Antibody contacts on a GGDEF domain

The surface this antibody covers is mostly helical, with an adjoining stretch of loop, and it mixes exposed hydrophobic side chains with acidic ones. It belongs to a GGDEF domain-containing protein from Chromobacteriaceae, and our binder is an Fv, a pair of heavy and light variable domains.

Target sequence: MRSSDSRRQRESQLFHLANHDRLTGLANRNLFYDRLQHAITRLDRSGKRLGLLFLDLDRFKPVNDTYGHVVGDRVLQLIAARIRDVIRNEDTVARIGGDEFVILMEDIESNREADKVAARLKQAIQMPYQVDQHRVLVGVSIGIAYYPEDGLLIDELLAVADRKMYGNKQSPSRHSEIVD

Starting Fv: VH: QVQLVQSGAEVKKPGASVKVSCKASGYTFTKYLISWVRQAPGQGIEWMGWIKPANGVANYAQKVQGRVTMTTDRSTSTAYMDLRSLRSDDTAVYYCARVPINYYNPTDPDYLRQVWGQGTTVTVSS VL: DVVMTQSPLSLPVTLGQPASISCRSSQSLLSVFGNILLNWFQQRPGQSPRRLIYKASTRESGVPDRFSGSGSGTDFTLKISRVEAEDVGFYYCMQWLLSPVTFGGGTKVEIK

Backbone model:
């Protein structure tokens, strides 16, 4: 009796570890890909739209270099929390790299809806972070791809969003700052 | 068995149009894209575009943009490629092929398997 | 557009000897989720193209194990460990990460 409950708890923990980022609790690459795949299949039938948002933190390495990885890790956790506050419950947010996040917005009525969320994300993420006695500012670059306009294949759609984000990252006005 | 069967060879004059069909069988037509490529005599392979039967959306290569229309008929599992304003340099073998929408499909071990039509020779001569 | 450059354009080979074909892309073919969207095709004289390798290194079912693919990022190689008479023909690399889909110019493999 109790061994079946322990097995279920262990299996649940293993599923969570396999599909979530340990630092932020967000979805990882694997869970995000799975949700994107299912969303595309469903949207082809419904005719509704999808937005993909790629986020890269502008020059986050200086935050780690100046304050250490513990402060940097705490900032990443605070960024994740702010993203969750901006997006809808049905949206998926994942951390796919050290300073890279991706958001899946399913069932949007228009591409403008994704644009508005991107603008709100940028504003929220760039607000100061207070970690112990440090006040930290972090810039973000965001690229958006729209399904089906920006690609019919999942890998192409992701590549378009990533390249748009990279183009925006090269703007000088988007650098992270170190403030004490 | 998975199969793409194309329509027969065509001989056309410059300025005419050609419509090549590609009938799919043995798989779920809407789970894949249909890609169209061509190969002129003695030349390499050129991509013309592709269409997603599930939603009817097509993307075309810039070189043929404006002259090509790709459509599907889901009730017959058939894809069509209509090339207008034919020129002599449109003389080629035209192929359809199915393309996976993604590389991850754990429910079908043959999802990524290569399937091409047999080719359709289109000759444009004055 | 992603430019695909093959070398050599012509590859005369002695039967039973190895052959190697190079393909270079103008951009990385690594997708966000780690797939490398690079294919290798064989076209025997008078036949339709046939895929040999997908995802840069995965052999198609029914393709002999003397064919292997390798590479990452922008530089890719198709190898034939021991060329047989039936391997004569053209070989093409192809990327399908970004539209337009693009092919290399081809490599003609022939027996000396």
């Amino acid at each position: 009796m109790r061994s079946s409950d322990s097995r279920r708890q262990r299996e649940s923990q293993l599923f969570h570890l396999a599909n979530h980022d340990r630092l932020t609790g967000l979805a990882n690459r694997n869970l995000f890909y799975d949700r994107l795949q299912h969303a595309i299949t469903r949207l082809d039938r419904s005719g509704k739209r999808l937005g993909l948002l790629f986020l890269d933190l502008d020059r986050f390495k200086p935050v780690n270099d100046t304050y250490g990885h513990v402060v940097g890790d705490r900032v990443l956790q605070l960024i994740a929390a702010r993203i969750r506050d901006v997006i809808r419950n049905e949206d998926t947010v994942a951390r796919i790299g050290g300073d890279e996040f991706v958001i899946l917005m399913e069932d949007i009525e228009s591409n403008r809806e994704a644009d508005k969320v991107a603008a709100r994300l940028k504003q929220a993420i760039q607000m100061p972070y207070q970690v112990d006695q440090h006040r930290v500012l972090v810039g973000v670059s965001i690229g958006i791809a729209y399904y089906p306009e920006d690609g019919l294949l999942i890998d192409e759609l992701l590549a378009v969003a990533d390249r748009k984000m990279y183009g925006n990252k090269q703007s000088p006005s988007r650098h992270s700052e170190i403030v004490d | 068995q998975v199969q793409l069967v194309q329509s027969g060879a065509e001989v056309k004059k410059p300025g005419a149009s050609v419509k090549v069909s590609c009938k799919a069988s043995g798989y779920t037509f809407t789970k894949y894209l249909i890609s169209w490529v061509r190969q002129a005599p003695g030349q390499g392979i050129e991509w013309m575009g592709w269409i997603k039967p599930a939603n009817g959306v097509a993307n075309y290569a810039q070189k043929v943009q404006g002259r090509v229309t790709m459509t599907t008929d889901r009730s017959t599992s058939t894809a069509y490629m209509d090339l207008r304003s034919l020129r002599s340099d449109d003389t080629a073998v035209y192929y359809c092929a199915r393309v996976p929408i993604n590389y991850y499909n754990p429910t079908d071990p043959d999802y990524l398997r290569q399937v091409w039509g047999q080719g359709t020779t289109v000759t444009v001569s004055s | 557009d992603v430019v695909m450059t093959q070398s050599p354009l012509s590859l005369p080979v002695t039967l039973g000897q190895p052959a190697s074909i190079s393909c270079r892309s103008s951009q990385s073919l690594l997708s966000v989720f780690g797939n490398i969207l690079l294919n290798w095709f064989q076209q025997r004289p008078g036949q339709s193209p046939r895929r040999l390798i997908y995802k840069a290194s995965t052999r198609e079912s029914g393709v002999p194990d003397r064919f292997s693919g390798s590479g990452s990022g922008t530089d890719f190689t198709l190898k034939i460990s021991r060329v047989e008479a039936e391997d004569v023909g053209f070989y093409y690399c192809m990327q399908w990460l970004l539209s337009p889909v693009t092919f290399g110019g081809g490599t003609k493999v022939e027996i000396k």

Binder residues carry H: or L: for the heavy or light chain, numbered sequentially along each, and residues without a prefix belong to the target. All structures and effects here come from computational prediction, so real binding may differ. Each round is compared with the working design, the best one so far.

1. We begin with three substitutions together: arginine in place of H:Leu33, phenylalanine in place of H:Pro100, and methionine in place of L:Leu97. H:Leu33 rests on Leu152 and Leu153, H:Pro100 grazes Leu153, and L:Leu97 lies against Asp155 and Ala159. The predicted effect is strongly negative, and we keep the starting design. No reliable binding pose emerges. A charge against two leucines is a plausible problem, but we cannot single out any one change.

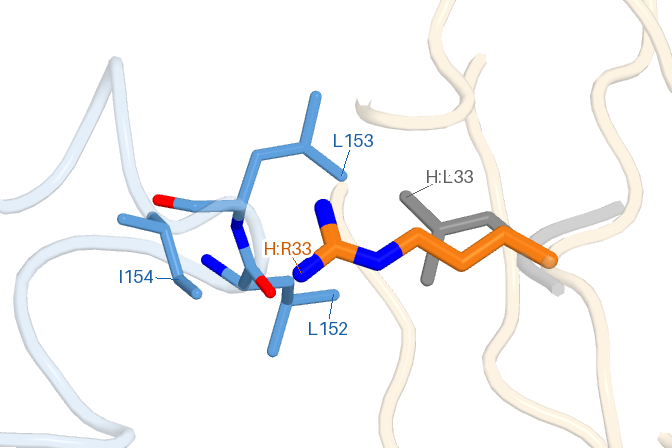
Arginine at H:33 near Leu152, Leu153 and Ile154, with the variant laid onto the earlier pose; close-ups show old side chains in gray, new ones in orange and target residues in blue. Each close-up shows one of several predicted models, with close polar atoms joined by dashes; the text goes by what most predictions agree on, which may be fewer bonds.

2. Now take isoleucine in place of H:Pro100 alone, where the proline in CDR-H3 only brushes Leu153. This is expected to reduce affinity sharply, so the proline stays. Again the complex cannot be placed with confidence. So little contact hardly explains the loss; more likely, proline's constrained backbone holds the loop in a useful shape.

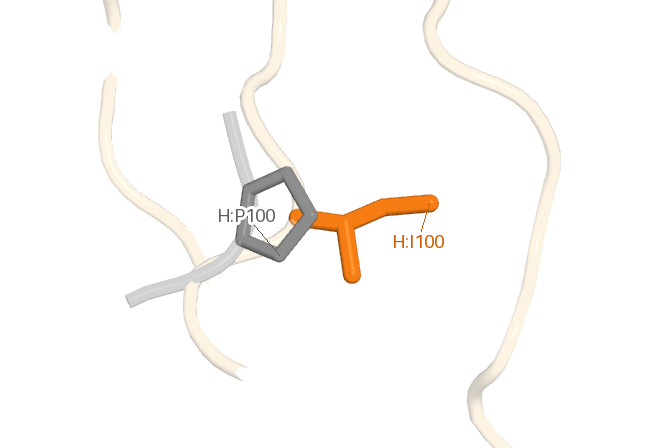
Isoleucine in place of H:Pro100, with no target residue close enough to draw.

3. Further along that loop, we have proline in place of H:Ile101, threonine in place of H:Asn102, and glutamate in place of H:Tyr103. The isoleucine makes a backbone hydrogen bond with Ile154, the asparagine packs against Tyr33 and Ile154, and the tyrosine skims Tyr33 and Asp155. Predicted affinity is about the same, and none is adopted. The proline makes no steady contact, the threonine hydrogen-bonds to Tyr33, and the glutamate hardly reaches it. H:Tyr104 also loses its packing on Tyr33. Gains and losses may be cancelling.

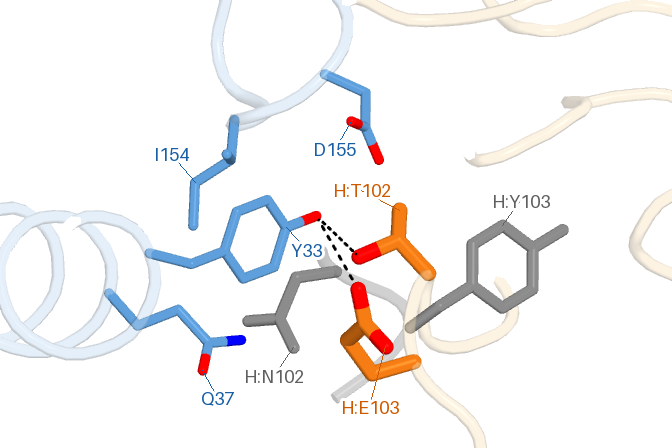
Threonine at H:102 and glutamate at H:103, with Tyr33, Gln37, Ile154 and Asp155.

4. In CDR-L1, consider glutamate in place of L:Val32, which sits against Phe54 and Leu158 while its backbone hydrogen-bonds to Arg29. The predicted effect is negative, and valine remains. Glutamate keeps the backbone bond and the Phe54 contact, but gives up Leu158 and lies close to Glu100 and Asp162. We can infer that like charges repel here, in a spot better suited to a nonpolar group.

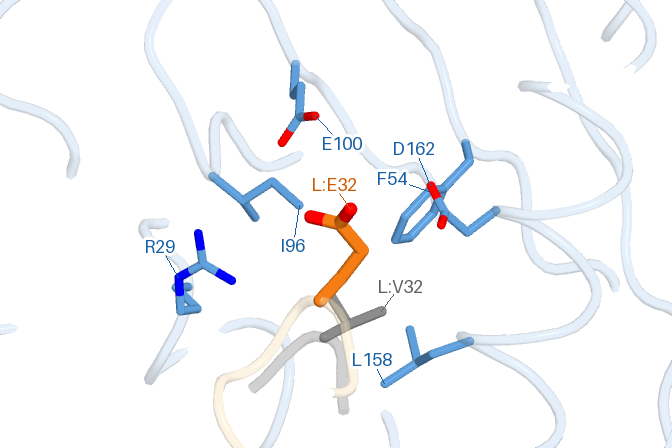
Glutamate in place of L:Val32, among Arg29, Phe54, Ile96, Glu100, Leu158 and Asp162.

5. Next comes arginine in place of L:Leu97, the CDR-L3 residue lying over Asp155 and Ala159. We set this one aside, because it is expected to reduce affinity. Arginine does form a salt bridge with Asp162, and several neighbours gain packing. However, it leaves Asp155, and L:Ser31 loses its hold on that residue too. An exposed salt bridge probably fails to repay the disturbance around Asp155.

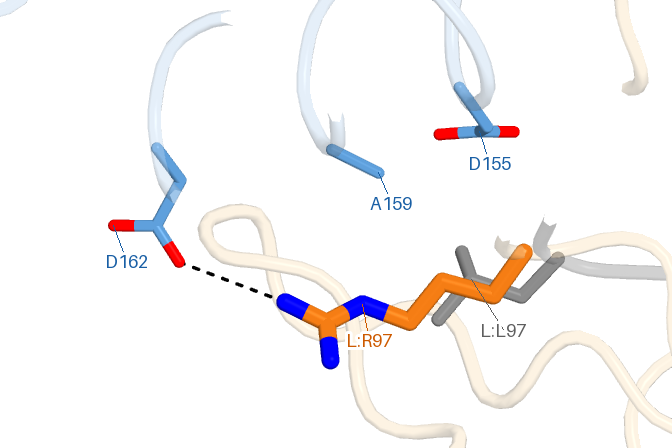
Arginine in place of L:Leu97, beside Asp155, Ala159 and Asp162.

6. Over in CDR-H2, we try arginine in place of H:Lys52. The lysine packs against Asp44, forms a salt bridge with it, and hydrogen-bonds to Tyr147 and the backbone of Leu152. The prediction is essentially unchanged, so lysine stays in the working design. Arginine retains only the salt bridge, which suggests that the lysine's hydrogen bonds bring little net benefit.

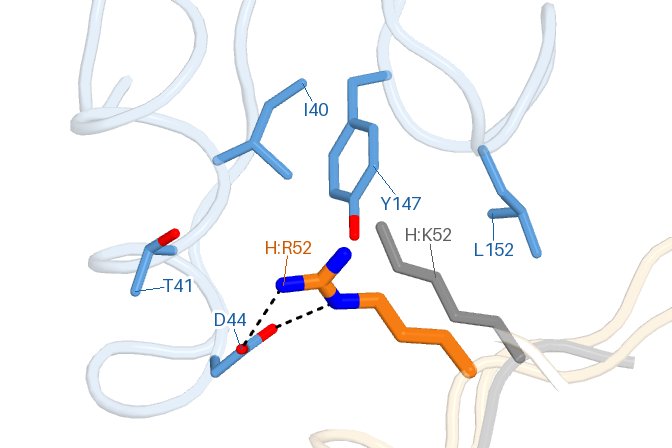
Arginine in place of H:Lys52, with Ile40, Thr41, Asp44, Tyr147 and Leu152.

7. What about tryptophan in place of H:Tyr103, which is only loosely in touch with Tyr33 and Asp155? The predicted effect is neutral, and we leave it out. The larger ring remains just as peripheral, while H:Ile101 loses its backbone bond to Ile154 and H:Asn102 its packing there. Extra aromatic surface apparently finds nothing to bury itself against.

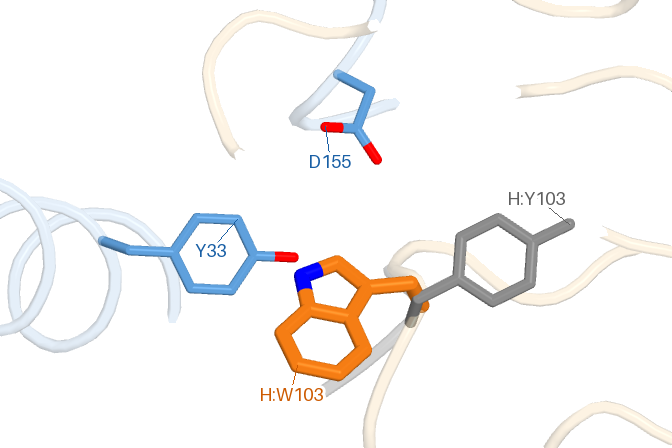
Tryptophan in place of H:Tyr103, near Tyr33 and Asp155.

8. This round puts asparagine in place of H:Lys52, the partner of Asp44, Tyr147 and the Leu152 backbone. It is expected to enhance affinity, and it enters the working design. Asparagine itself makes only glancing contact with Ile40, Tyr147 and Leu152. Around it, H:Ala54 and H:Asn55 let go of Asp44 and H:Val57 of Leu152, while H:Trp50 gains Leu152, H:Asn102 hydrogen-bonds to Gln37, and L:Val32 reaches Asp162. Perhaps a short, neutral side chain lets the Fv settle better than either long, charged one, even without the salt bridge.

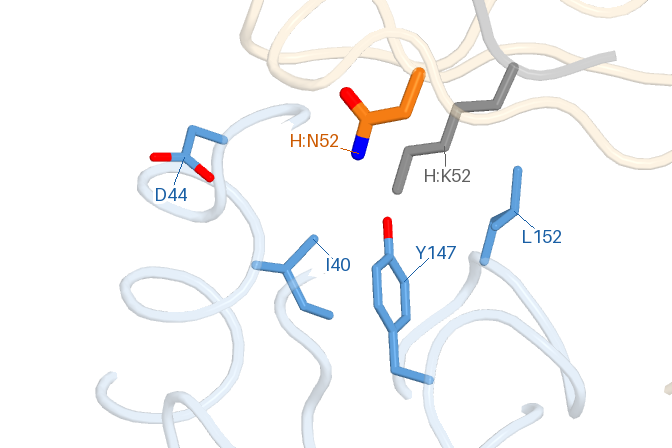
Asparagine in place of H:Lys52, with Ile40, Asp44, Tyr147 and Leu152.

9. We turn to phenylalanine in place of H:Leu33, the CDR-H1 residue resting on Leu152 and Leu153. A large drop in affinity is predicted, and leucine is retained. The ring touches the same leucines, although H:Trp50 loses Leu152 as H:Val57 and L:Trp96 pick up contacts on the pair. Those shifts do not explain so large a loss, but the site may be too tight for a rigid aromatic group.

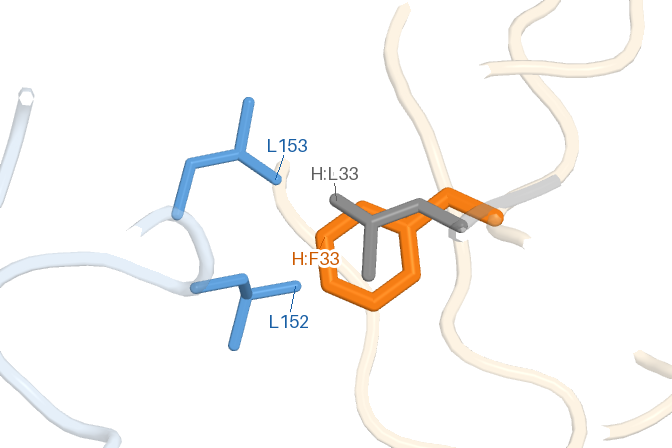
Phenylalanine in place of H:Leu33, against Leu152 and Leu153.

10. Here we have threonine in place of L:Ser99, which hydrogen-bonds to Glu156 through both backbone and side chain. Expected affinity hardly moves, so serine stays for the next round. Threonine preserves these bonds and adds packing on Glu156, and a few heavy-chain contacts appear, including a bond from H:Asn52 to Tyr147. Either small hydroxyl side chain seems to serve.

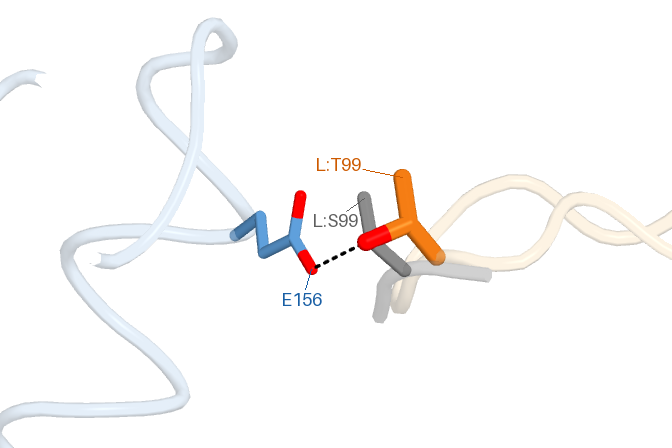
Threonine in place of L:Ser99, next to Glu156.

11. Take phenylalanine in place of H:Tyr104. In the working design, this tyrosine lies against Arg29, Asn30 and Tyr33, hydrogen-bonding to Asn30 and, through its backbone, to Tyr33. No real change is predicted, and we keep tyrosine. Phenylalanine maintains the packing without the hydrogen bonds, so the ring probably supplies most of what this position offers.

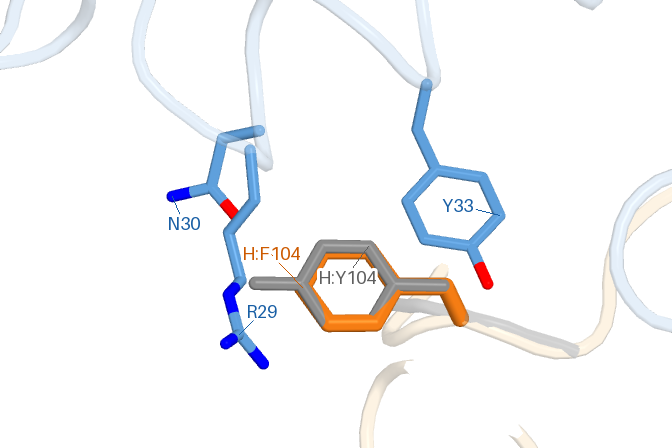
Phenylalanine in place of H:Tyr104, with Arg29, Asn30 and Tyr33.

12. Now we put glycine in place of H:Asn102, which contacts Tyr33, Gln37 and Ile154 and hydrogen-bonds to Gln37. The predicted effect is positive, and glycine is carried forward. It scarcely touches those residues, and H:Tyr104 loses its bond to Asn30. Elsewhere, H:Asn52 bonds to Tyr147, H:Asn55 meets Leu43, and H:Val99 meets Leu153. The gain looks indirect: removing the side chain may relieve crowding or let the loop bend more comfortably.

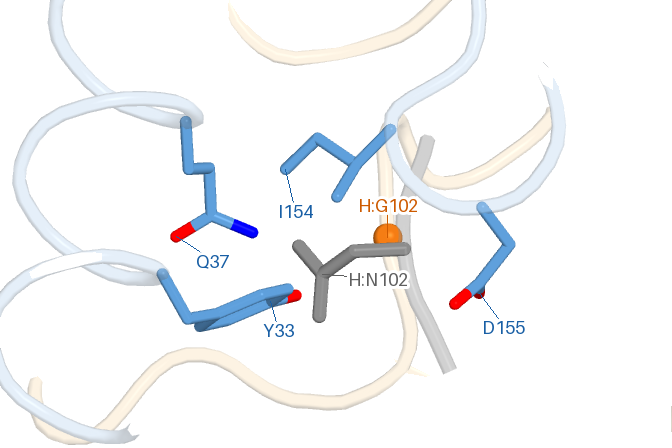
Glycine in place of H:Asn102, near Tyr33, Gln37, Ile154 and Asp155.

13. Back in CDR-H2, we try asparagine in place of H:Ala54, which hovers by Ile40, Thr41, Leu43, Asp44 and Arg45. Predicted affinity stays level, and alanine remains. Asparagine hydrogen-bonds to the backbone of Thr41 and Leu43, while H:Asn55 loses its Leu43 contact. Bonds at an exposed edge replace bonds to water, which may be why they add so little.

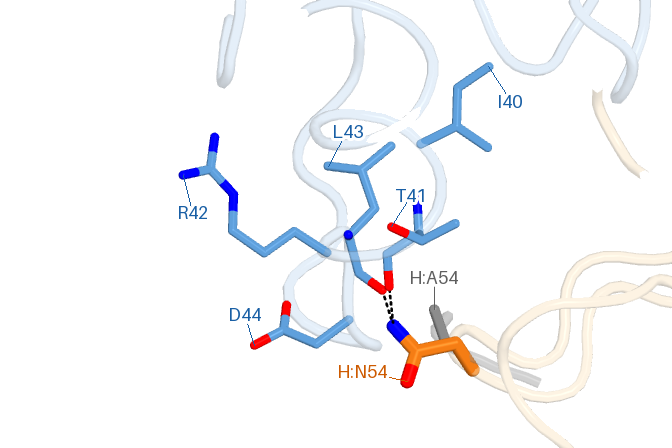
Asparagine in place of H:Ala54, along Ile40, Thr41, Arg42, Leu43 and Asp44.

14. Consider aspartate in place of L:Ser99, whose hydroxyl and backbone both engage Glu156. This substitution is expected to reduce affinity and is dropped. The backbone bond survives, but the side-chain bond gives way to one carboxylate pressed against another, and H:Val99 loses Leu153. Repulsion is the likely cause, especially as neutral threonine is tolerated here.

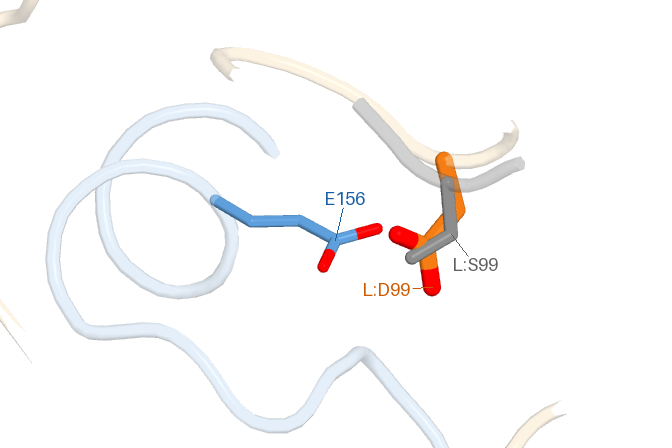
Aspartate in place of L:Ser99, next to Glu156.

15. Next is alanine in place of H:Val57, which leans on Pro148. The predicted effect is negligible, so valine stays. Alanine still reaches Pro148, while H:Ile101 trades packing on Ile154 for Gln37 and H:Val99 leaves Leu153. A small nonpolar contact seems sufficient at this position.

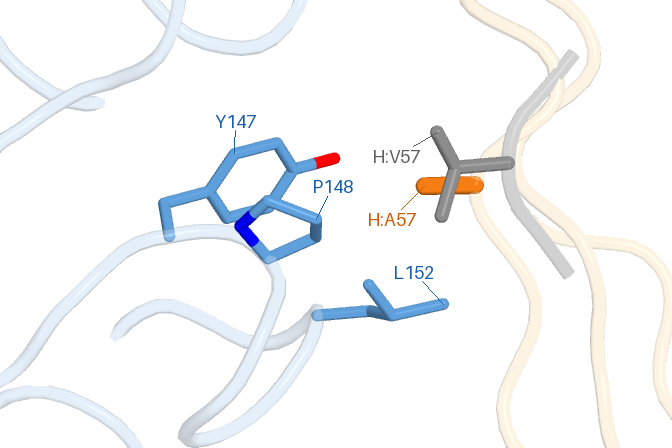
Alanine in place of H:Val57, with Tyr147, Pro148 and Leu152.

16. This round combines serine in place of H:Tyr103, alanine in place of L:Ser31, and threonine in place of L:Ser99. H:Tyr103 now packs against Tyr33 and bonds to it through its backbone, L:Ser31 touches and hydrogen-bonds to Asp155, and L:Ser99 bonds to Glu156. Together they are expected to enhance affinity, and all three are adopted. H:Ser103 keeps the backbone bond to Tyr33 and engages Asp155 through both backbone and hydroxyl. L:Ala31 simply packs on Asp155, and L:Thr99 adds packing to its Glu156 bonds. H:Tyr104 regains Asn30 but loses its backbone bond to Tyr33. Handing the Asp155 bond from the light chain to the heavy chain may help, though we cannot divide the credit; threonine alone was neutral on an earlier design.

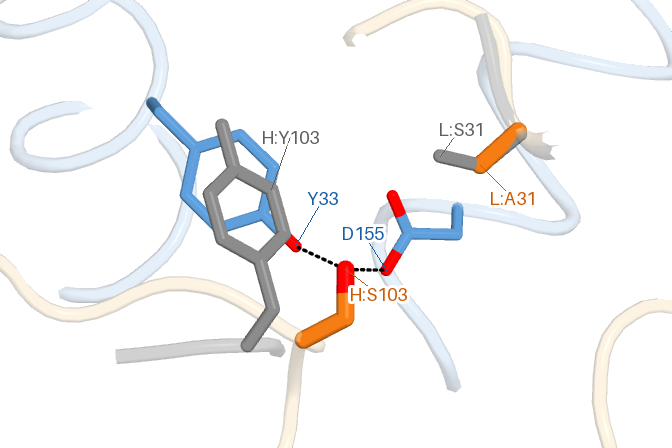
Serine at H:103 and alanine at L:31, with Tyr33 and Asp155.

That gives us the best design overall, carrying H:Asn52, H:Gly102, H:Ser103, L:Ala31 and L:Thr99. Its modelled interface is confident, and its predicted binding is far better than at the start.

Final Fv: VH: QVQLVQSGAEVKKPGASVKVSCKASGYTFTKYLISWVRQAPGQGIEWMGWINPANGVANYAQKVQGRVTMTTDRSTSTAYMDLRSLRSDDTAVYYCARVPIGSYNPTDPDYLRQVWGQGTTVTVSS VL: DVVMTQSPLSLPVTLGQPASISCRSSQSLLAVFGNILLNWFQQRPGQSPRRLIYKASTRESGVPDRFSGSGSGTDFTLKISRVEAEDVGFYYCMQWLLTPVTFGGGTKVEIK

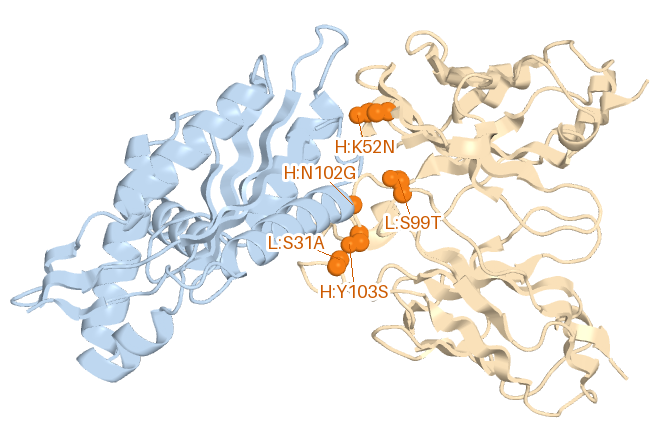
The whole final complex, with the target in pale blue, the binder in pale orange, and side chains that differ from the start as orange spheres.

So what does this target want? The predictions favor closely fitted hydrophobic contacts. Leu152 and Leu153 are covered by leucine at H:33, supported by H:Trp50 and L:Trp96. A second patch, around Phe54 and Leu158, takes valine at L:32 with L:Phe33 alongside, and an aromatic ring at H:104 lies against Tyr33.

For the acidic Asp155 and Glu156, they favor neutral partners: serine at H:103 in combination with alanine at L:31, leucine at L:97, and serine or threonine at L:99. CDR-H3 fares best with proline at H:100 and glycine at H:102, and H:52 with a short, polar asparagine near Tyr147.

They argue against replacing that proline, putting an aromatic ring at H:33, or bringing acids to L:32 and L:99. Nor do they favor chasing salt bridges: making one to Asp162 comes with weaker predicted binding, and giving up the one to Asp44 comes with stronger.